# Mutating a minibinder against ribosomal protein uS17

The target is the bacterial small ribosomal subunit protein uS17.

Target sequence: MSSAANPARGSRKSEIGVVTSDKTAKTRRVEIDRLVSHPKYGKFQRRRTVAIAHDEEQISHAGDLVEIVETRPISKTKHWRVVRVIRSSASASDQADS

Starting binder sequence: QNYYEREFLKFFKKYIAEYLKENGIPVDYEELEQMSSNRVLYYLLFNAGMPESKVDELIEMAWEELKEQ

Every structure and every effect on binding described here comes from computation, not experiment.

## Helix 3 and the target's strands

As far as predicted binding goes, combining p.Tyr42Ile and p.Ile59Gln is detrimental. In the incumbent, the best design so far, binder Tyr42 rests on target Ile16 and Leu65, and binder Ile59 on target Leu35 and Phe44. The variant cannot be placed reliably, perhaps because it covers these nonpolar patches less well.

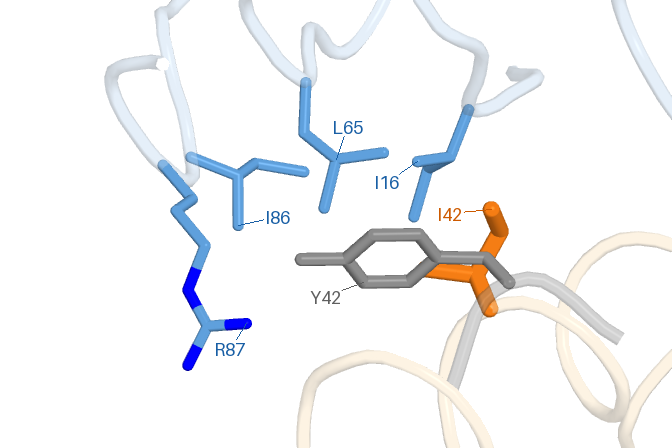
Binder p.Tyr42Ile near target Ile16, Leu65, Ile86 and Arg87, with the old side chain gray, the new one orange and the target blue. In every panel, a dashed line is a polar contact in that particular model; some don't hold up in repeat predictions, and the text doesn't count them.

With p.Ser37Gly and p.Phe46Ala in place, the binder is predicted to underperform the incumbent. Both mutations trim helix 3, where Ser37 meets target Leu35 and Phe46 covers target Val18. The resulting pose is uncertain; lost packing could be responsible, as could glycine loosening the helix.

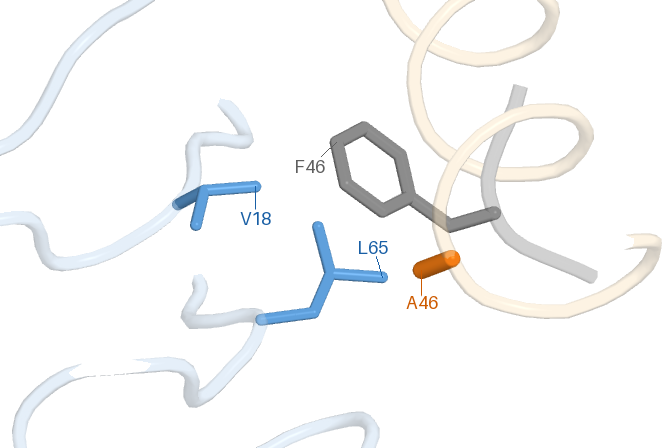
Binder p.Phe46Ala near target Val18 and Leu65.

Next come p.Phe12Tyr, p.Arg39Val and p.Leu41Ile; relative to the incumbent, modelled binding persists essentially unchanged. Binder Tyr12 still meets target Leu35, and Ile41 keeps leucine's contacts with target Asp33, Arg34, Leu35 and Arg46. Binder Val39 removes a positive charge near target Arg84 but only grazes target Ile16, so gain and loss may cancel. The starting design stays.

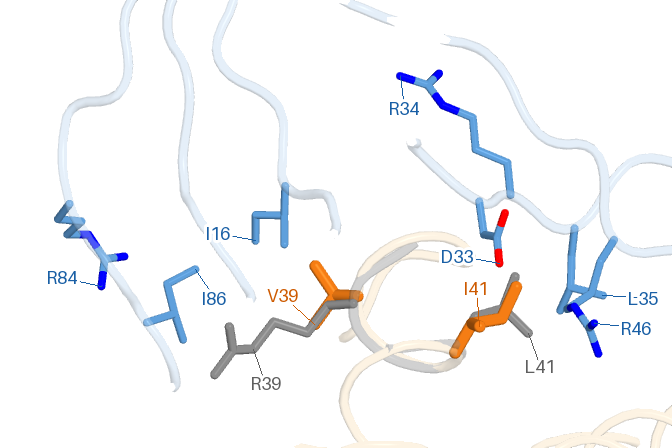
Binder p.Leu41Ile and p.Arg39Val near target Ile16, Asp33, Arg34, Leu35, Arg46 and Arg84.

The variant with p.Leu9Trp, p.Asn38Leu and p.Ile59Thr is likely a setback, and yields no dependable pose. Binder Asn38 hydrogen-bonds to the backbone of target Ile16 and Asp33, which a leucine side chain cannot do. The bulky Trp9 and smaller Thr59, both at positions near target Leu35, may also contribute.

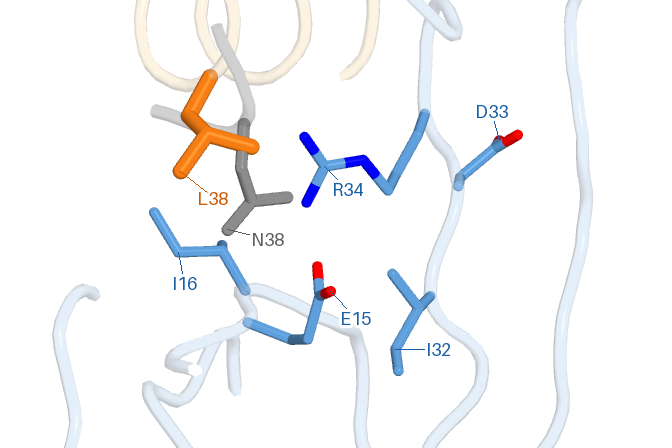
Binder p.Asn38Leu near target Glu15, Ile16, Ile32, Asp33 and Arg34.

## Around target Phe44

For predicted binding, the set p.Phe8Leu, p.Phe46Tyr, p.Glu52Asp and p.Ile59Asn is about neutral. Binder Leu8 and Asn59 leave target Leu35 for Lys43 while holding Phe44, and Asn59 hydrogen-bonds to the Phe44 backbone. Binder Tyr46 stays on target Val18, and Tyr4 finds the backbone of target Gly42. However, the shorter Asp52 reaches target Arg46 but not Arg48, and binder Asp56 loses its salt bridge. These trades apparently balance, and none is kept.

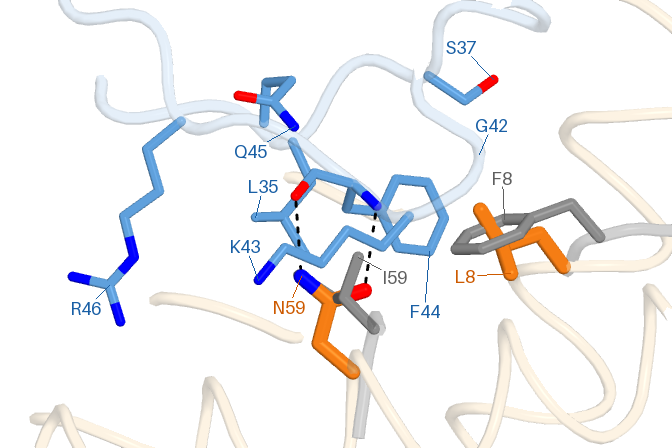
Binder p.Ile59Asn and p.Phe8Leu near target Leu35, Gly42, Lys43, Phe44 and Arg46.

Carrying p.Phe46Tyr and p.Trp63Tyr, the binder is predicted to outperform the incumbent. Binder Tyr46 now extends beyond target Val18 to Leu65 and Arg87. Binder Tyr63 gives up target Phe44 but hydrogen-bonds to the backbone of target Tyr41, while binder Tyr4 bonds to that of target Gly42. Tyrosine's ring and hydroxyl plausibly suit these partly polar edges, though neither mutation is tested alone. This variant becomes the incumbent.

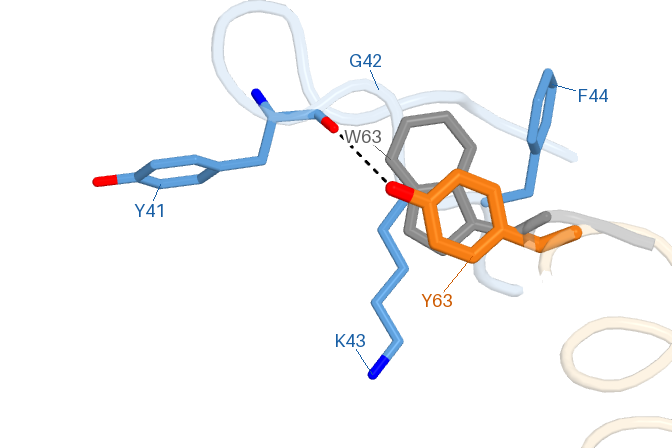
Binder p.Trp63Tyr near target Tyr41, Gly42, Lys43 and Phe44.

The next variant has p.Tyr4Phe and p.Glu52Met; its computed binding deteriorates sharply. Phenylalanine lacks the hydroxyl that binder Tyr4 can offer target Gly42, and uncharged methionine cannot replace Glu52's salt bridges with target Arg46 and Arg48. The missing charge is a plausible cause, but no trustworthy pose is available to check.

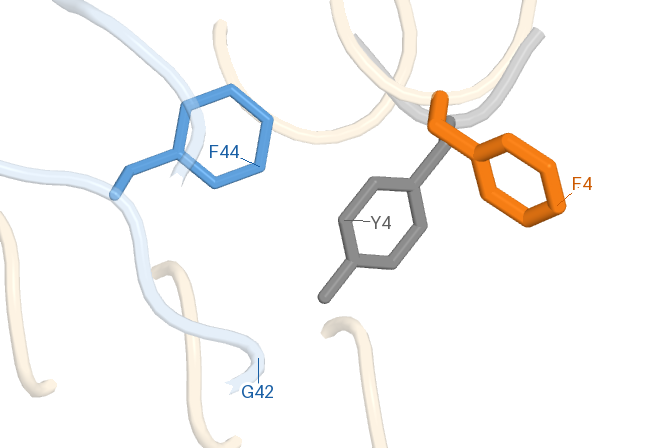
Binder p.Tyr4Phe near target Gly42 and Phe44.

## The patches at target Ile16, Val18 and Leu35

Together, p.Phe8Leu and p.Tyr42Gln are likely a major setback, leaving the binder's placement unresolved. Binder Leu8 was tolerated earlier in different company, so suspicion falls on Gln42, which offers a polar amide to the hydrocarbon side chains of target Ile16 and Leu65.

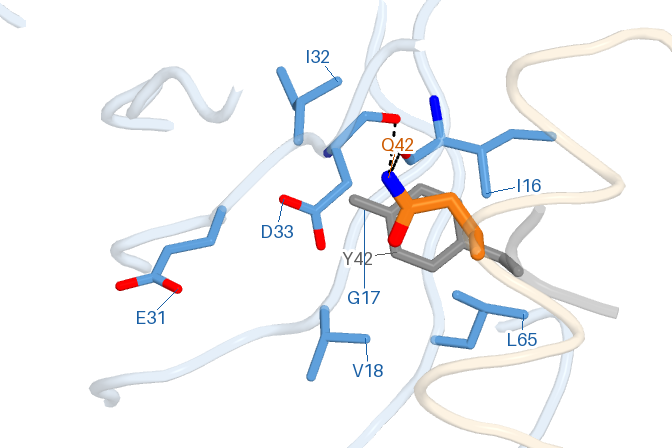
Binder p.Tyr42Gln near target Ile16, Gly17, Val18, Asp33 and Leu65.

Where predicted binding is concerned, p.Tyr46Ile with p.Val55Leu is strongly detrimental. Isoleucine probably cannot span target Val18, Leu65 and Arg87 as binder Tyr46 does. Leu55 also adds bulk where valine only brushes target Arg46. The model settles on no convincing arrangement.

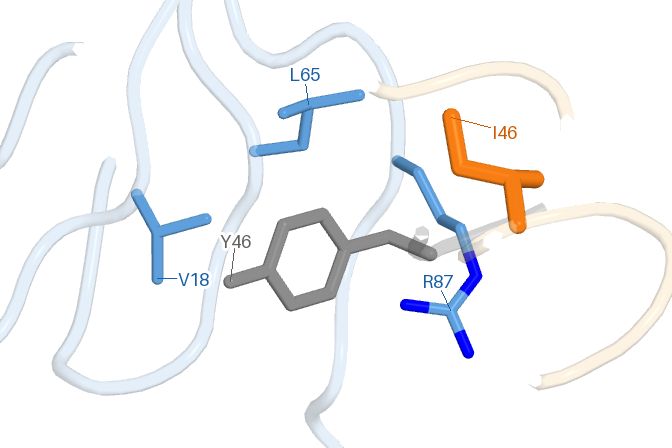
Binder p.Tyr46Ile, overlaid on the earlier design's pose, near target Val18, Leu65 and Arg87.

With p.Asn38Leu, p.Leu45Ile and p.Ile59Arg, the binder is expected to fall far short of the incumbent. Binder Asn38, here hydrogen-bonded to target Glu15, again loses its amide, while position 45 has only marginal contact with target Asp33. Arg59 brings charge to the nonpolar target Leu35 and Phe44, close to target Arg46. Repulsion is possible, although the pose is too doubtful to show it.

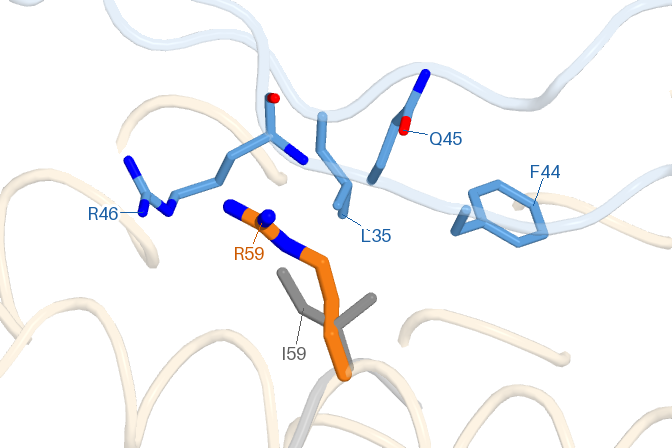
Binder p.Ile59Arg, overlaid on the earlier design's pose, near target Leu35, Phe44, Gln45 and Arg46.

Another variant combines p.Glu5Leu, p.Leu41Lys, p.Val55Asp and p.Leu66Val; modelled binding deteriorates greatly, with no reliable pose. Binder Leu41 nestles among target Asp33, Arg34, Leu35 and Arg46, where lysine might be repelled by the arginines. Binder Glu5 lies against target Phe44, and Val55 and Leu66 hardly reach the target, so changes there could also act through the binder's fold.

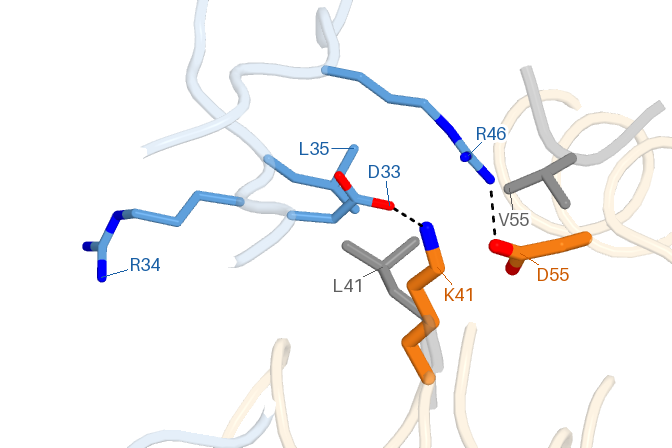
Binder p.Leu41Lys and p.Val55Asp near target Asp33, Arg34, Leu35 and Arg46.

## Where helices 1, 3 and 4 meet the target

The pair p.Leu41Phe and p.Ile59Ala is likely a large step backward. Both binder positions contact target Leu35 in the incumbent. A rigid ring may crowd the site that Leu41 fills, while Ala59 offers little to target Phe44. Where this variant would sit remains unclear.

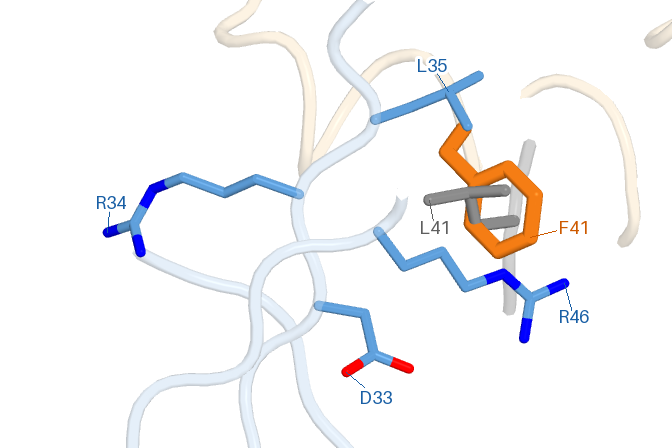
Binder p.Leu41Phe near target Asp33, Arg34, Leu35 and Arg46.

In terms of predicted binding, the set p.Phe8Arg, p.Asn38Tyr, p.Tyr46Val and p.Asn47Trp is very detrimental. It places charge at a position facing target Leu35 and Phe44, replaces the small amide bonded to target Glu15, removes the ring over target Val18, and adds bulk near target Arg87. Without a credible pose, the blame cannot be apportioned.

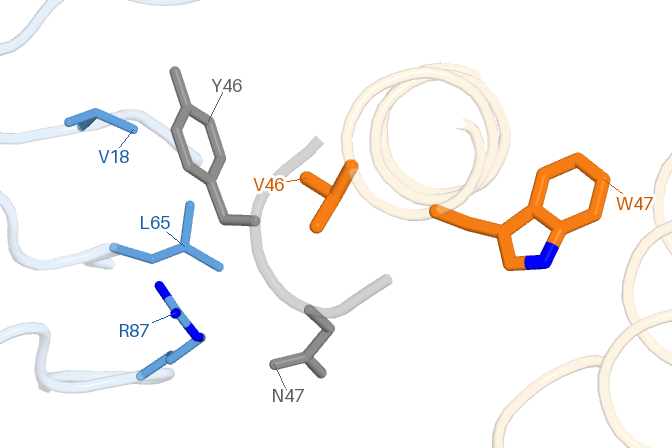
Binder p.Tyr46Val and p.Asn47Trp, overlaid on the earlier design's pose, near target Val18, Leu65 and Arg87.

With p.Phe8Tyr, p.Leu41Ala, p.Tyr42Leu and p.Leu66Val in place, the binder is predicted to underperform the incumbent badly, and its placement is uncertain. Binder Ala41 probably leaves a gap beside target Leu35, and Leu42 may fit target Ile16 and Leu65 poorly. The other mutations add a hydroxyl and shorten a side chain near target Phe44.

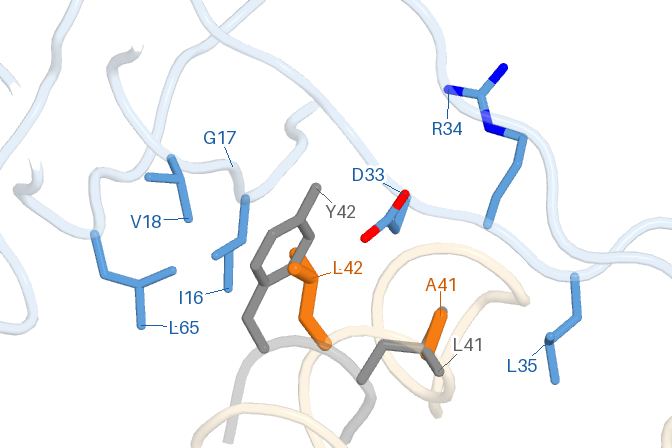
Binder p.Tyr42Leu and p.Leu41Ala near target Ile16, Val18, Asp33, Leu35 and Leu65.

Next are p.Phe8Met, p.Ser37Asp and p.Tyr42Met; computed binding improves greatly. Binder Met42 keeps target Ile16 and Leu65 and adds Gly17, Val18 and Asp33, suggesting that a flexible, unbranched chain follows this surface well. Binder Asp37 gains a salt bridge with target Arg34 and a hydrogen bond to the target Leu35 backbone, while Met8 preserves the packing on target Leu35 and Phe44. Binder Tyr63 reaches target Phe44, but it and Tyr4 lose their backbone hydrogen bonds, which therefore seem dispensable. All three mutations share the credit and enter the incumbent.

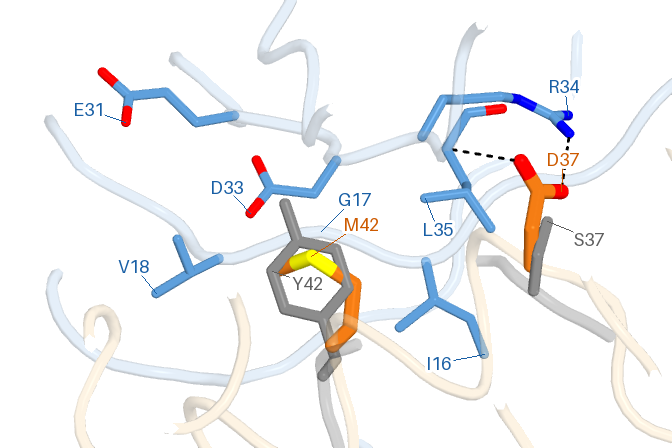
Binder p.Tyr42Met and p.Ser37Asp near target Ile16, Gly17, Val18, Asp33, Arg34 and Leu35.

The variant with p.Tyr4Arg, p.Val40Leu, p.Leu41Ile and p.Glu60Asp is likely an improvement. Binder Arg4 stays on target Phe44 and restores a hydrogen bond to the target Gly42 backbone, which may help. Binder Ile41 keeps leucine's partners, Leu40 makes no lasting target contact, and Asp60 merely skims target Lys43, so contacts explain little else. All four are carried forward.

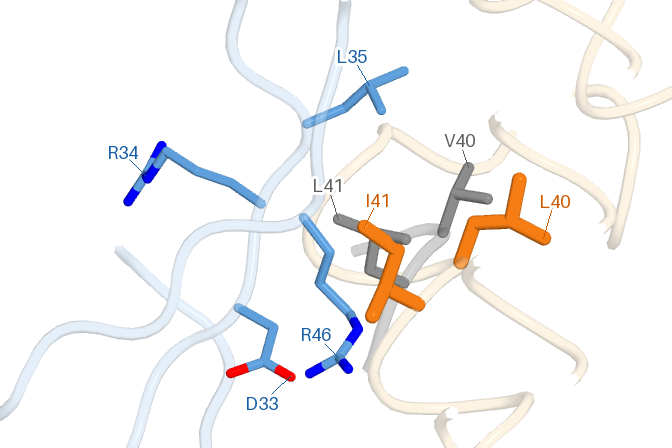
Binder p.Leu41Ile and p.Val40Leu near target Asp33, Arg34, Leu35 and Arg46.

## The interface as a whole

That variant is the best overall, with a confidently modelled interface and far better predicted binding than the starting design.

Final binder sequence: QNYREREMLKFFKKYIAEYLKENGIPVDYEELEQMSDNRLIMYLLYNAGMPESKVDELIDMAYEELKEQ

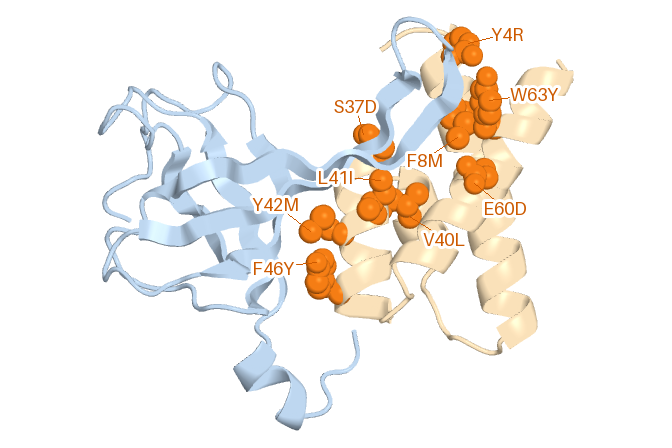
The final complex, with the target pale blue, the binder pale orange and side chains that differ from the start as orange spheres.

The predictions favor nonpolar cover on two target patches, though every variant mixes mutations and single-position preferences remain inferences. Over target Ile16, Val18 and Leu65, they favor methionine at binder position 42, flanked by an aromatic ring at 46. Around target Leu35 and Phe44, they favor Met8, leucine or isoleucine at 41, Ile59 and Tyr63, although Asn59 can be accommodated with a backbone hydrogen bond.

Polar groups are favored where they have partners. Binder Arg4, Asp37 and Asn38 hydrogen-bond to exposed target backbone; Asp37's salt bridge is absent from the final model and may matter less. Binder Glu52 pairs with target Arg46 and Arg48, and Asp56 with target Arg46.

The predictions argue against positive charge at binder positions 8, 41 and 59, alanine or phenylalanine at 41, branched or amide side chains at 42, and losing the amide at 38, the ring at 46 or the acid at 52.